# Fitting a nanobody to a DUF4019 domain-containing protein

This site on a DUF4019 domain-containing protein from Gammaproteobacteria posed a mixed chemical problem. Its helices, strands and loops set aromatic and aliphatic side chains among polar groups, so a binder had to cover greasy surface without leaving hydrogen-bonding partners stranded. All structures and binding effects described here came from computation rather than measurement.

Target: MSHAKTWLQVVDAGNYSESWEKAAPFFQSQLSQANWDAALTKARSPLGALVSRIKLSSKAYSSLPGVDDGEYLIIQFQTDFKNKKNVTETLTLSKTEETWLPIGYFIR

Starting nanobody: QVQLQESGGGLVQPGGSLRLSCAASGRTISDAAGSWFRQAPGKEREFVAVAGISGARAFYADSVQGRFTVSRDDAKNTVYLQMNSLKPEDTAVYYCAIRYGPLDIRGPYYWGQGTQVTVSA

Computed backbone of the complex, before any changes:
């Protein structure tokens, strides 16, 4: 949870390039830093500032499609932004060497 | 809908090289992650390598790091796997997989039929 919160604070501050640098290598292999910055700018700019974020669920998995077996968390949030309410954010984390790092993130 | 066709497999001696191709048709792969997986007899399918959307840093399983190189040619709608310094433990059916929502980890993969790679003395 604290790793999720810390990473999302980077995203919320608009530091999208930094959020890519702080993600797991698997995340980084899916798209370039520039592609991520552009994608998140497009997704987040119309929403405006964060108003509230409430955890809806946090589920642990030992396997997910297309990755090795391991320790994973999928966390869903209900998030209100200035310009749009009731948005669902989905964050996937992988544990490696006692560190939880993002391997996926998307906004409904 | 995307259809995937792997090619380039075969029999090779230890230390040899092969280049696998995955030709996609029906839909462009330029906005998708292209991955390679493999399955040895009696084992579960395992991740080998991924070439994400153009410009992404390639990622490899530890067992192939430094020996395999994944690449893509979006103009030809094709993903490649260059396999060097092959070992008997690399023997498997190699599968190409495409995912259009790369950061939606539970999103669907589209799979090819596989190509056999056999490394034996």
């Amino acid at each position: 949870m604290s790793h999720a919160k810390t990473w999302l604070q980077v995203v919320d501050a608009g530091n999208y390039s930094e959020s890519w640098e702080k993600a797991a290598p698997f995340f980084q292999s899916q798209l370039s830093q520039a592609n991520w910055d552009a994608a998140l700018t497009k997704a987040r700019s119309p929403l405006g500032a964060l108003v509230s974020r409430i955890k809806l669920s946090s589920k642990a998995y030992s396997s997910l499609p297309g990755v090795d077996d391991g320790e994973y968390l999928i966390i869903q949030f209900q998030t209100d932004f200035k310009n749009k309410k009731n948005v669902t954010e989905t964050l996937t984390l992988s544990k490696t060497e006692e560190t939880w790092l993002p391997i996926g993130y998307f906004i409904r | 809908q995307v259809q995937l066709q792997e090619s380039g497999g075969g029999l090779v001696q230890p230390g040899g090289s092969l280049r696998l191709s995955c030709a996609a048709s029906g839909r462009t792969i330029s906005d998708a992650a292209g991955s390679w997986f493999r399955q040895a007899p009696g084992k579960e399918r395992e991740f080998v390598a991924v070439a994400g959307i153009s410009g992404a840093r390639a990622f490899y399983a530890d067992s192939v790091q430094g020996r395999f190189t994944v690449s893509r040619d979006d103009a030809k709608n094709t993903v490649y796997l260059q396999m060097n310094s092959l070992k008997p433990e690399d023997t498997a059916v190699y599968y190409c997989a495409i995912r259009y929502g790369p950061l939606d980890i539970r999103g669907p993969y589209y799979w090819g039929q596989g190509t056999q790679v056999t490394v034996s003395a």

Numbering is sequential along each chain, not by an antibody scheme. The nanobody's CDR2 lay along target Ser29 to Leu31, while CDR3 reached across to the target's strands. Each round altered the template, meaning the best design so far.

## Round 1: G52A and Y109M

Judged against the template, the G52A and Y109M variant had a looser predicted hold. Binder Gly52 had shared a backbone hydrogen bond with target Ser29, and binder Tyr109 had rested on target Pro65 and Gly66. The variant could not be placed reliably, and neither swap could be blamed alone.

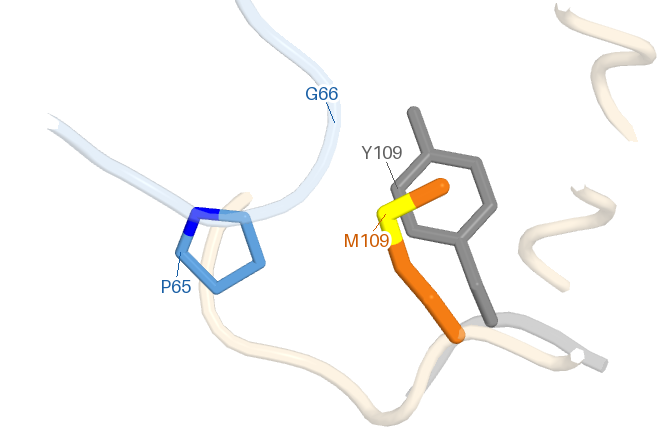
Y109M beside target Pro65 and Gly66, with the old side chain gray, the new one orange and target residues blue. Throughout, dashed lines are the polar contacts of just the one model drawn; the discussion ignores those that don't recur across predictions.

## Round 2: S54M

Upon S54M, the complex was predicted to form far less readily. Ser54 in CDR2 had only grazed target Ser32 and Asn35. No dependable pose emerged, but a long, greasy methionine may have suited this polar edge poorly.

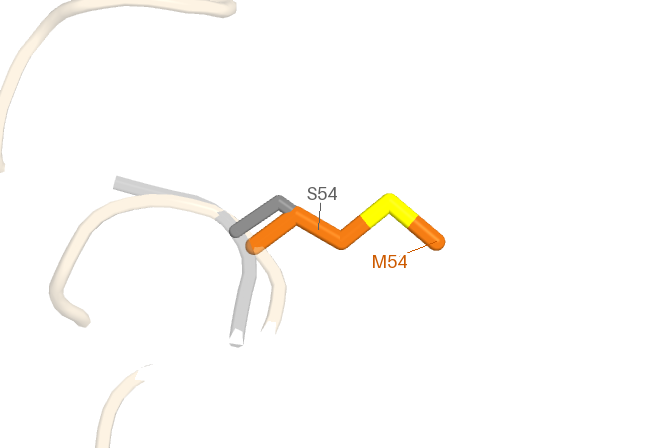
S54M laid onto the earlier pose, with no target residue close enough to draw.

## Round 3: L103I and D104F

Swapped into the template, L103I and D104F severely impaired predicted binding. Binder Leu103 had nestled among target Phe27, Gln30, Leu31, Trp36 and Gly104, hydrogen-bonding backbone to backbone with target Tyr105. Binder Asp104 had lain against target Phe106. Altered branching or aromatic bulk might have upset this fit, though the new geometry was uncertain.

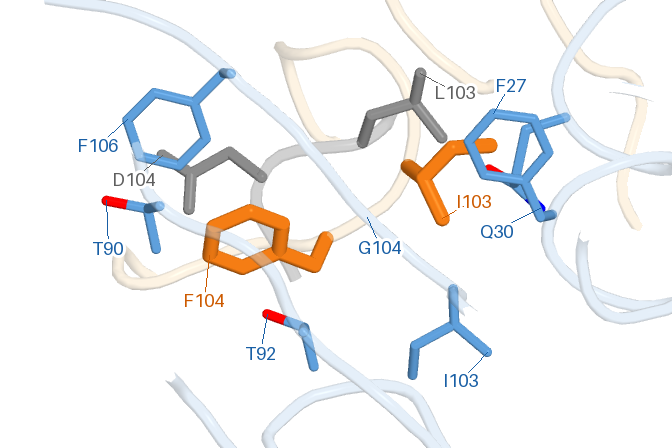
L103I and D104F near target Phe27, Gln30, Gly104 and Phe106.

## Round 4: S54A

The S54A variant's modelled hold was looser than the template's, and its position was unresolved. Alanine removed only the hydroxyl near target Ser32 and Asn35, so excess bulk could not explain this loss. Serine's slight contacts offered no clear reason.

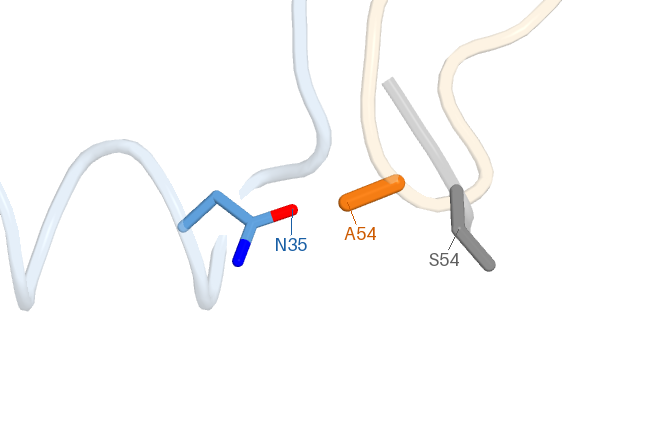
S54A beside target Asn35.

## Round 5: G52L

With G52L, the computed complex formed far less readily and had no trustworthy pose. Binder Gly52 had brought its backbone within hydrogen-bonding distance of target Ser29, an approach that probably left little room for a side chain.

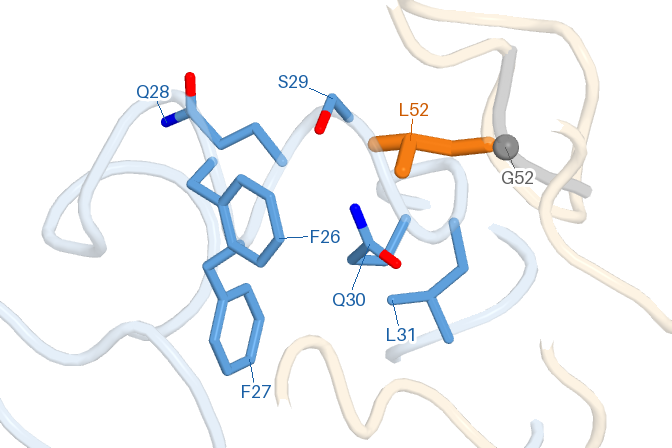
G52L laid onto the earlier pose, beside target Phe26 through Leu31.

## Round 6: I105N

The I105N swap sharply weakened predicted binding. Ile105 in CDR3 had sat against target Leu64, Thr92, Ile103 and Gly104. The new contacts were uncertain, but this largely nonpolar patch would probably repay an amide poorly for shedding water.

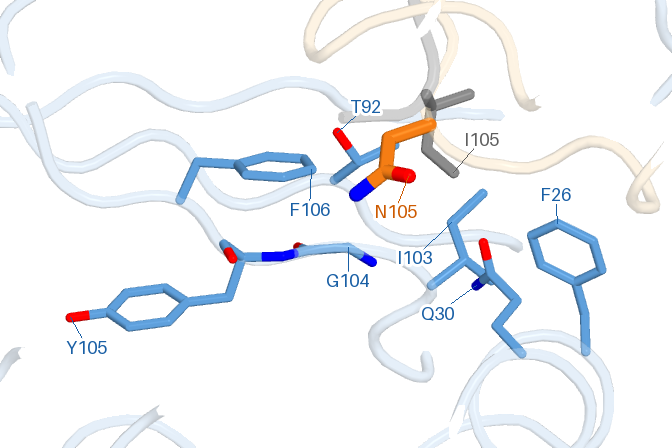
I105N near target Phe26, Thr92, Ile103 and Gly104.

## Round 7: D104R and Y109F

Against the template, the D104R and Y109F variant's expected hold was far looser. One swap reversed the charge beside target Phe106, and the other removed a hydroxyl from the ring over target Pro65 and Gly66. No reliable structure resulted, and their effects could not be separated.

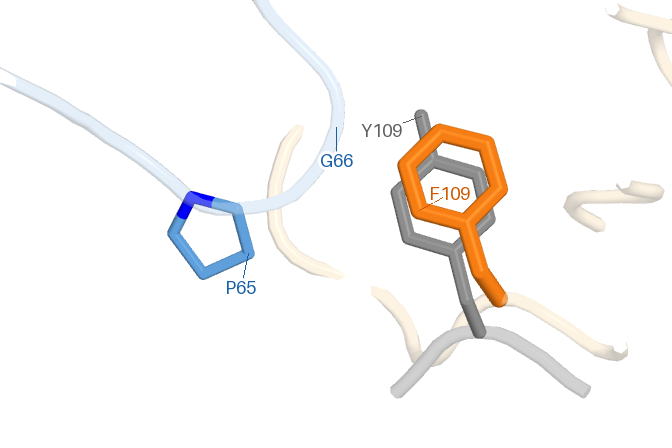
Y109F beside target Pro65 and Gly66.

## Round 8: D104H

Upon D104H, the modelled complex formed much less readily, with no settled arrangement. Histidine replaced a compact acid against target Phe106. Like phenylalanine and arginine before it, it may have been too large for this position.

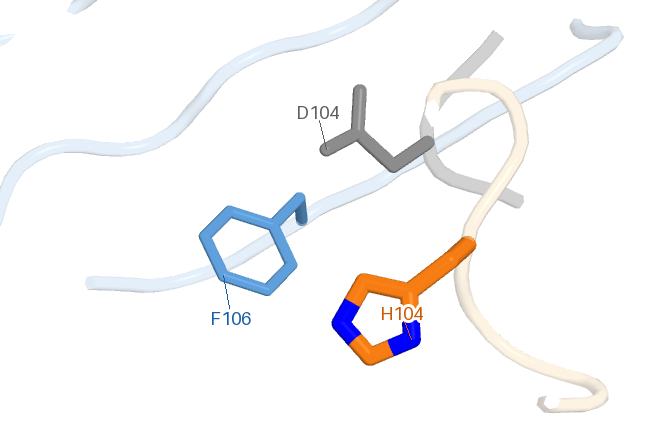
D104H beside target Phe106.

## Round 9: P102N

Introduced into the template, P102N impaired predicted binding. Binder Pro102 had leaned on target Gln30, whereas asparagine could not be located with confidence. Losing the proline ring may have loosened CDR3 just ahead of its closely packed Leu103.

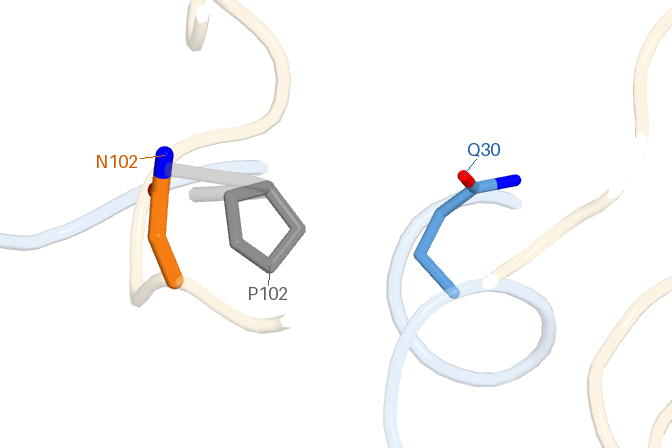
P102N beside target Gln30.

## Round 10: R57G and L103F

The R57G and L103F variant had a looser computed hold than the template. Glycine removed the binder side chain that had touched target Trp20, and phenylalanine may have crowded the leucine's niche by target Phe27 and Trp36. The pose was doubtful, and either swap could have been responsible.

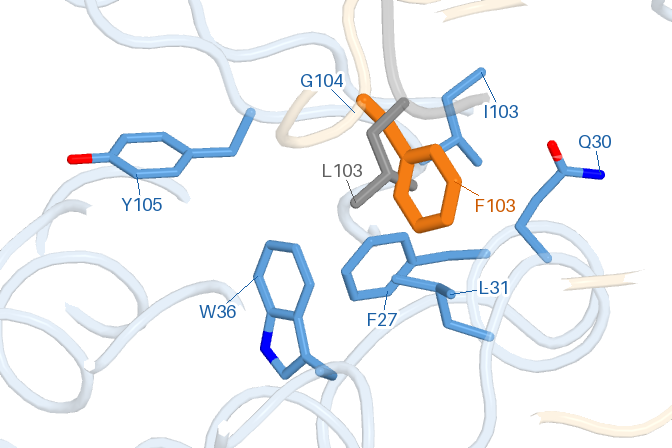
L103F among target Phe27, Gln30, Leu31 and Trp36.

## Round 11: R57T and L103S

Upon R57T and L103S, the complex was expected to form far less readily. Threonine shortened the side chain that had reached target Trp20, while serine gave up leucine's hydrophobic bulk. An underfilled niche was plausible, but the swaps came together and yielded no convincing pose.

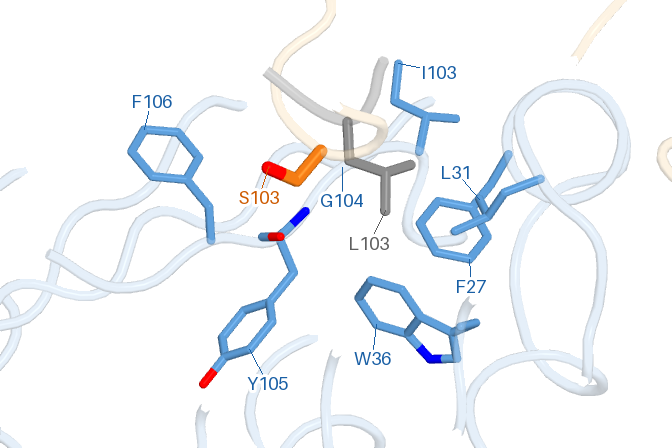
L103S near target Phe27, Leu31, Trp36 and Tyr105.

## Round 12: V50N and L103W

Swapped in together, V50N and L103W reduced predicted binding and left the placement unclear. Binder Val50 had merely brushed target Ser29 and Gln30. Asparagine may have disturbed CDR2 there, or tryptophan may have been too broad for the leucine's space.

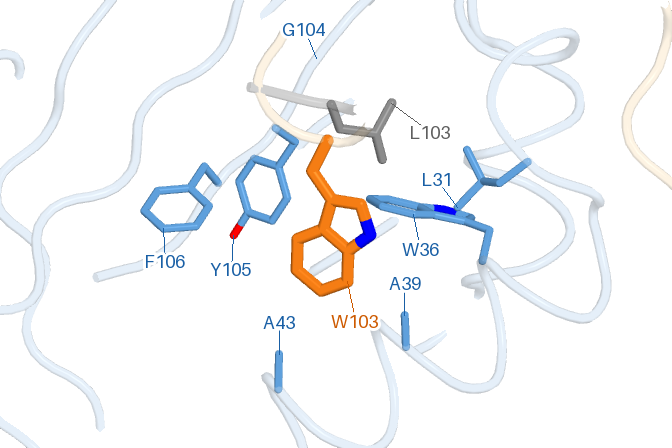
L103W near target Leu31, Trp36, Ala39 and Ala43.

## Round 13: G101E

Judged against the template, the G101E variant's predicted hold was far firmer. Gly101 in CDR3 had made no steady target contact, whereas glutamate formed a salt bridge with target Arg108. The gain probably came from adding a charge pair without sacrificing a packing side chain. This variant became the template.

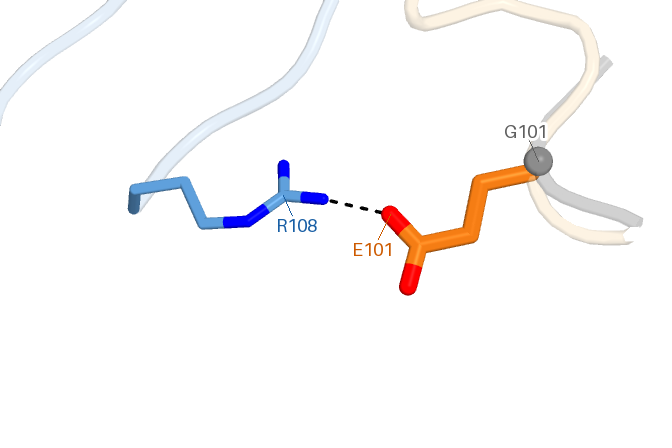
G101E beside target Arg108.

## Round 14: A56G

Upon A56G, the modelled complex formed far less readily. Binder Ala56 had pressed against target Ser29 and Leu31, but glycine only skimmed that stretch. Binder Tyr109 gained a hydrogen bond to the backbone of target Pro65, apparently too little to offset the lost methyl group and added flexibility.

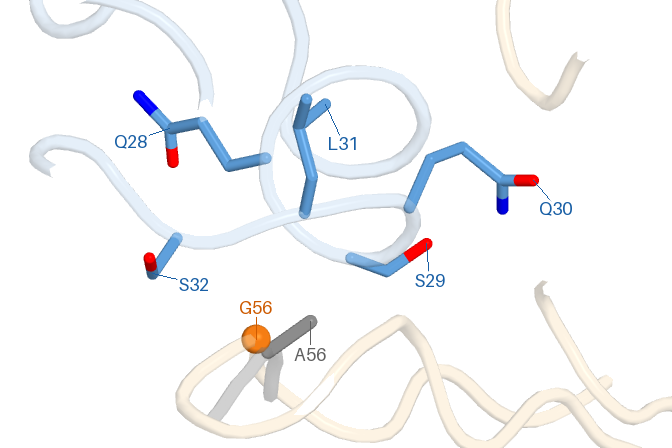
A56G beside target Gln28 through Ser32.

## Round 15: I53L

Placed in the template, I53L left predicted binding about the same. Leucine preserved this CDR2 position's backbone hydrogen bond with target Gln30 and added contact with target Leu31. The backbone bond may have mattered more than side-chain branching. The template kept isoleucine.

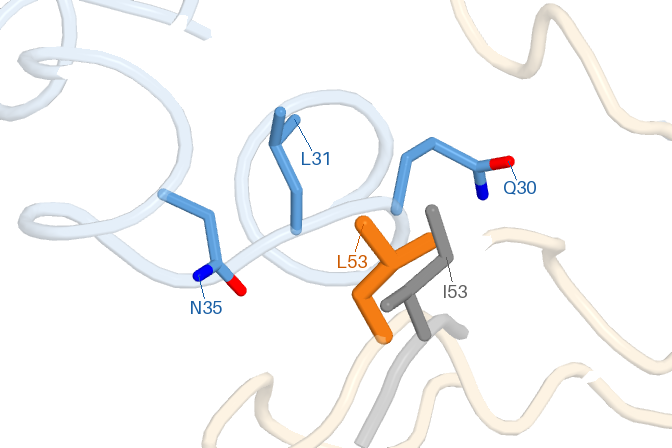
I53L near target Gln30, Leu31 and Asn35.

## Round 16: R57Y

The R57Y variant's computed hold was far looser than the template's, and no credible pose was found. In this template, binder Arg57 had made only glancing contact with target Gln28 and Ser29, which did not explain so large a loss.

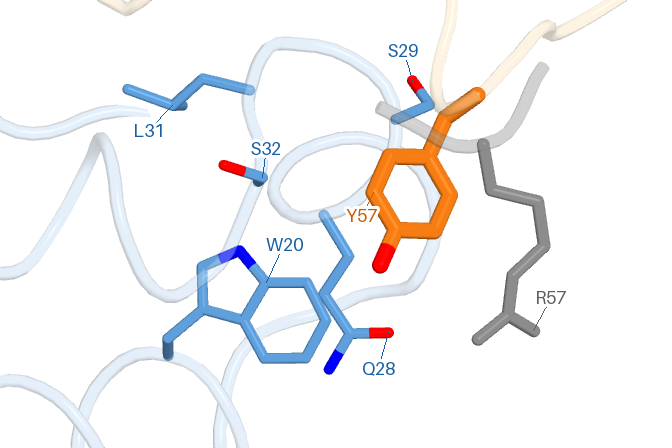
R57Y near target Trp20, Gln28 and Ser29.

## Round 17: I105M

Upon I105M, the complex was predicted to form more readily. Methionine retained contact with target Thr92 and Ile103, gave up target Leu64 and Gly104, and reached target Phe26. Its flexible chain may have fitted the patch better while supplying the nonpolar character that asparagine lacked. The swap joined G101E in the template.

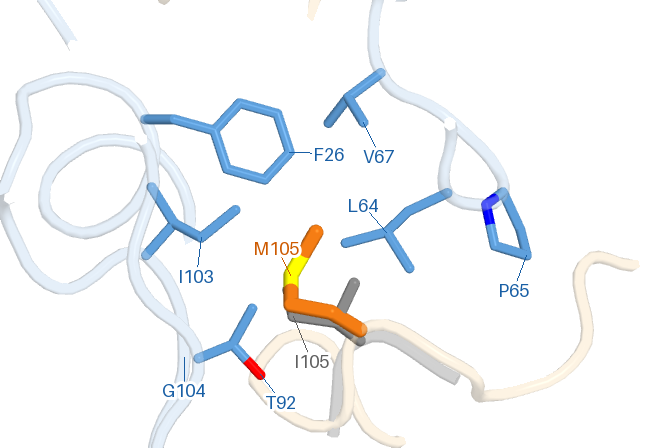
I105M among target Phe26, Leu64, Thr92 and Ile103.

## Round 18: S54G and D104N

Swapped into the template, S54G and D104N boosted predicted binding, and both were kept. By this stage, binder Ser54 had a backbone hydrogen bond to target Asn35, whereas glycine only grazed target Ser32 and Asn35. Binder Asn104 stayed against target Phe106 but lost the salt bridge that aspartate had acquired with target Arg108.

Meanwhile, binder Ile53 gained a backbone hydrogen bond with target Ser32. Glycine may have let CDR2 settle differently while asparagine preserved aspartate's shape, but neither swap was tested alone.

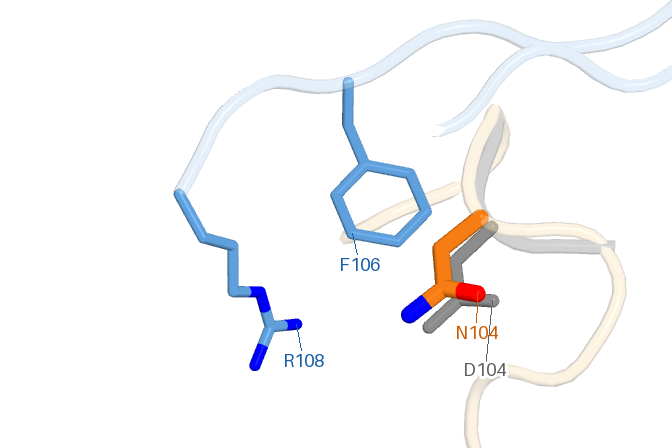
D104N beside target Phe106 and Arg108.

## The resulting design

The best design carried S54G, G101E, D104N and I105M. It was predicted to bind far better than the starting nanobody, with a confidently modelled interface.

Final nanobody: QVQLQESGGGLVQPGGSLRLSCAASGRTISDAAGSWFRQAPGKEREFVAVAGIGGARAFYADSVQGRFTVSRDDAKNTVYLQMNSLKPEDTAVYYCAIRYEPLNMRGPYYWGQGTQVTVSA

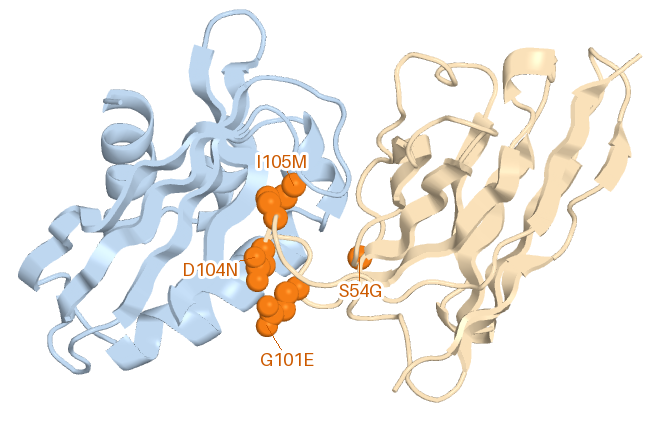
The final complex, with the target pale blue, the binder pale orange and side chains that differ from the start as orange spheres.

## What this target wants from a binder

In CDR3, the predictions favored glutamate at 101 to pair with target Arg108, proline at 102, leucine at 103 against target Phe27, Leu31 and Trp36, a compact polar residue at 104, and methionine at 105 to reach target Phe26. In CDR2, they favored backbone bonding to target Ser29, Gln30 and Ser32, with glycine at 52, isoleucine or leucine at 53, and alanine packing at 56. Binder Gly54 and Asn104 were supported only as a pair. Binder Phe37, Phe47, Phe59, Arg106 and Tyr109 completed the interface, though none was varied alone.

The predictions argued against leucine at binder position 52, methionine or alanine at 54, glycine at 56, tyrosine at 57, bulk at 104, and asparagine at 102 or 105. Every replacement of binder Leu103 also lost ground, although always alongside a second swap.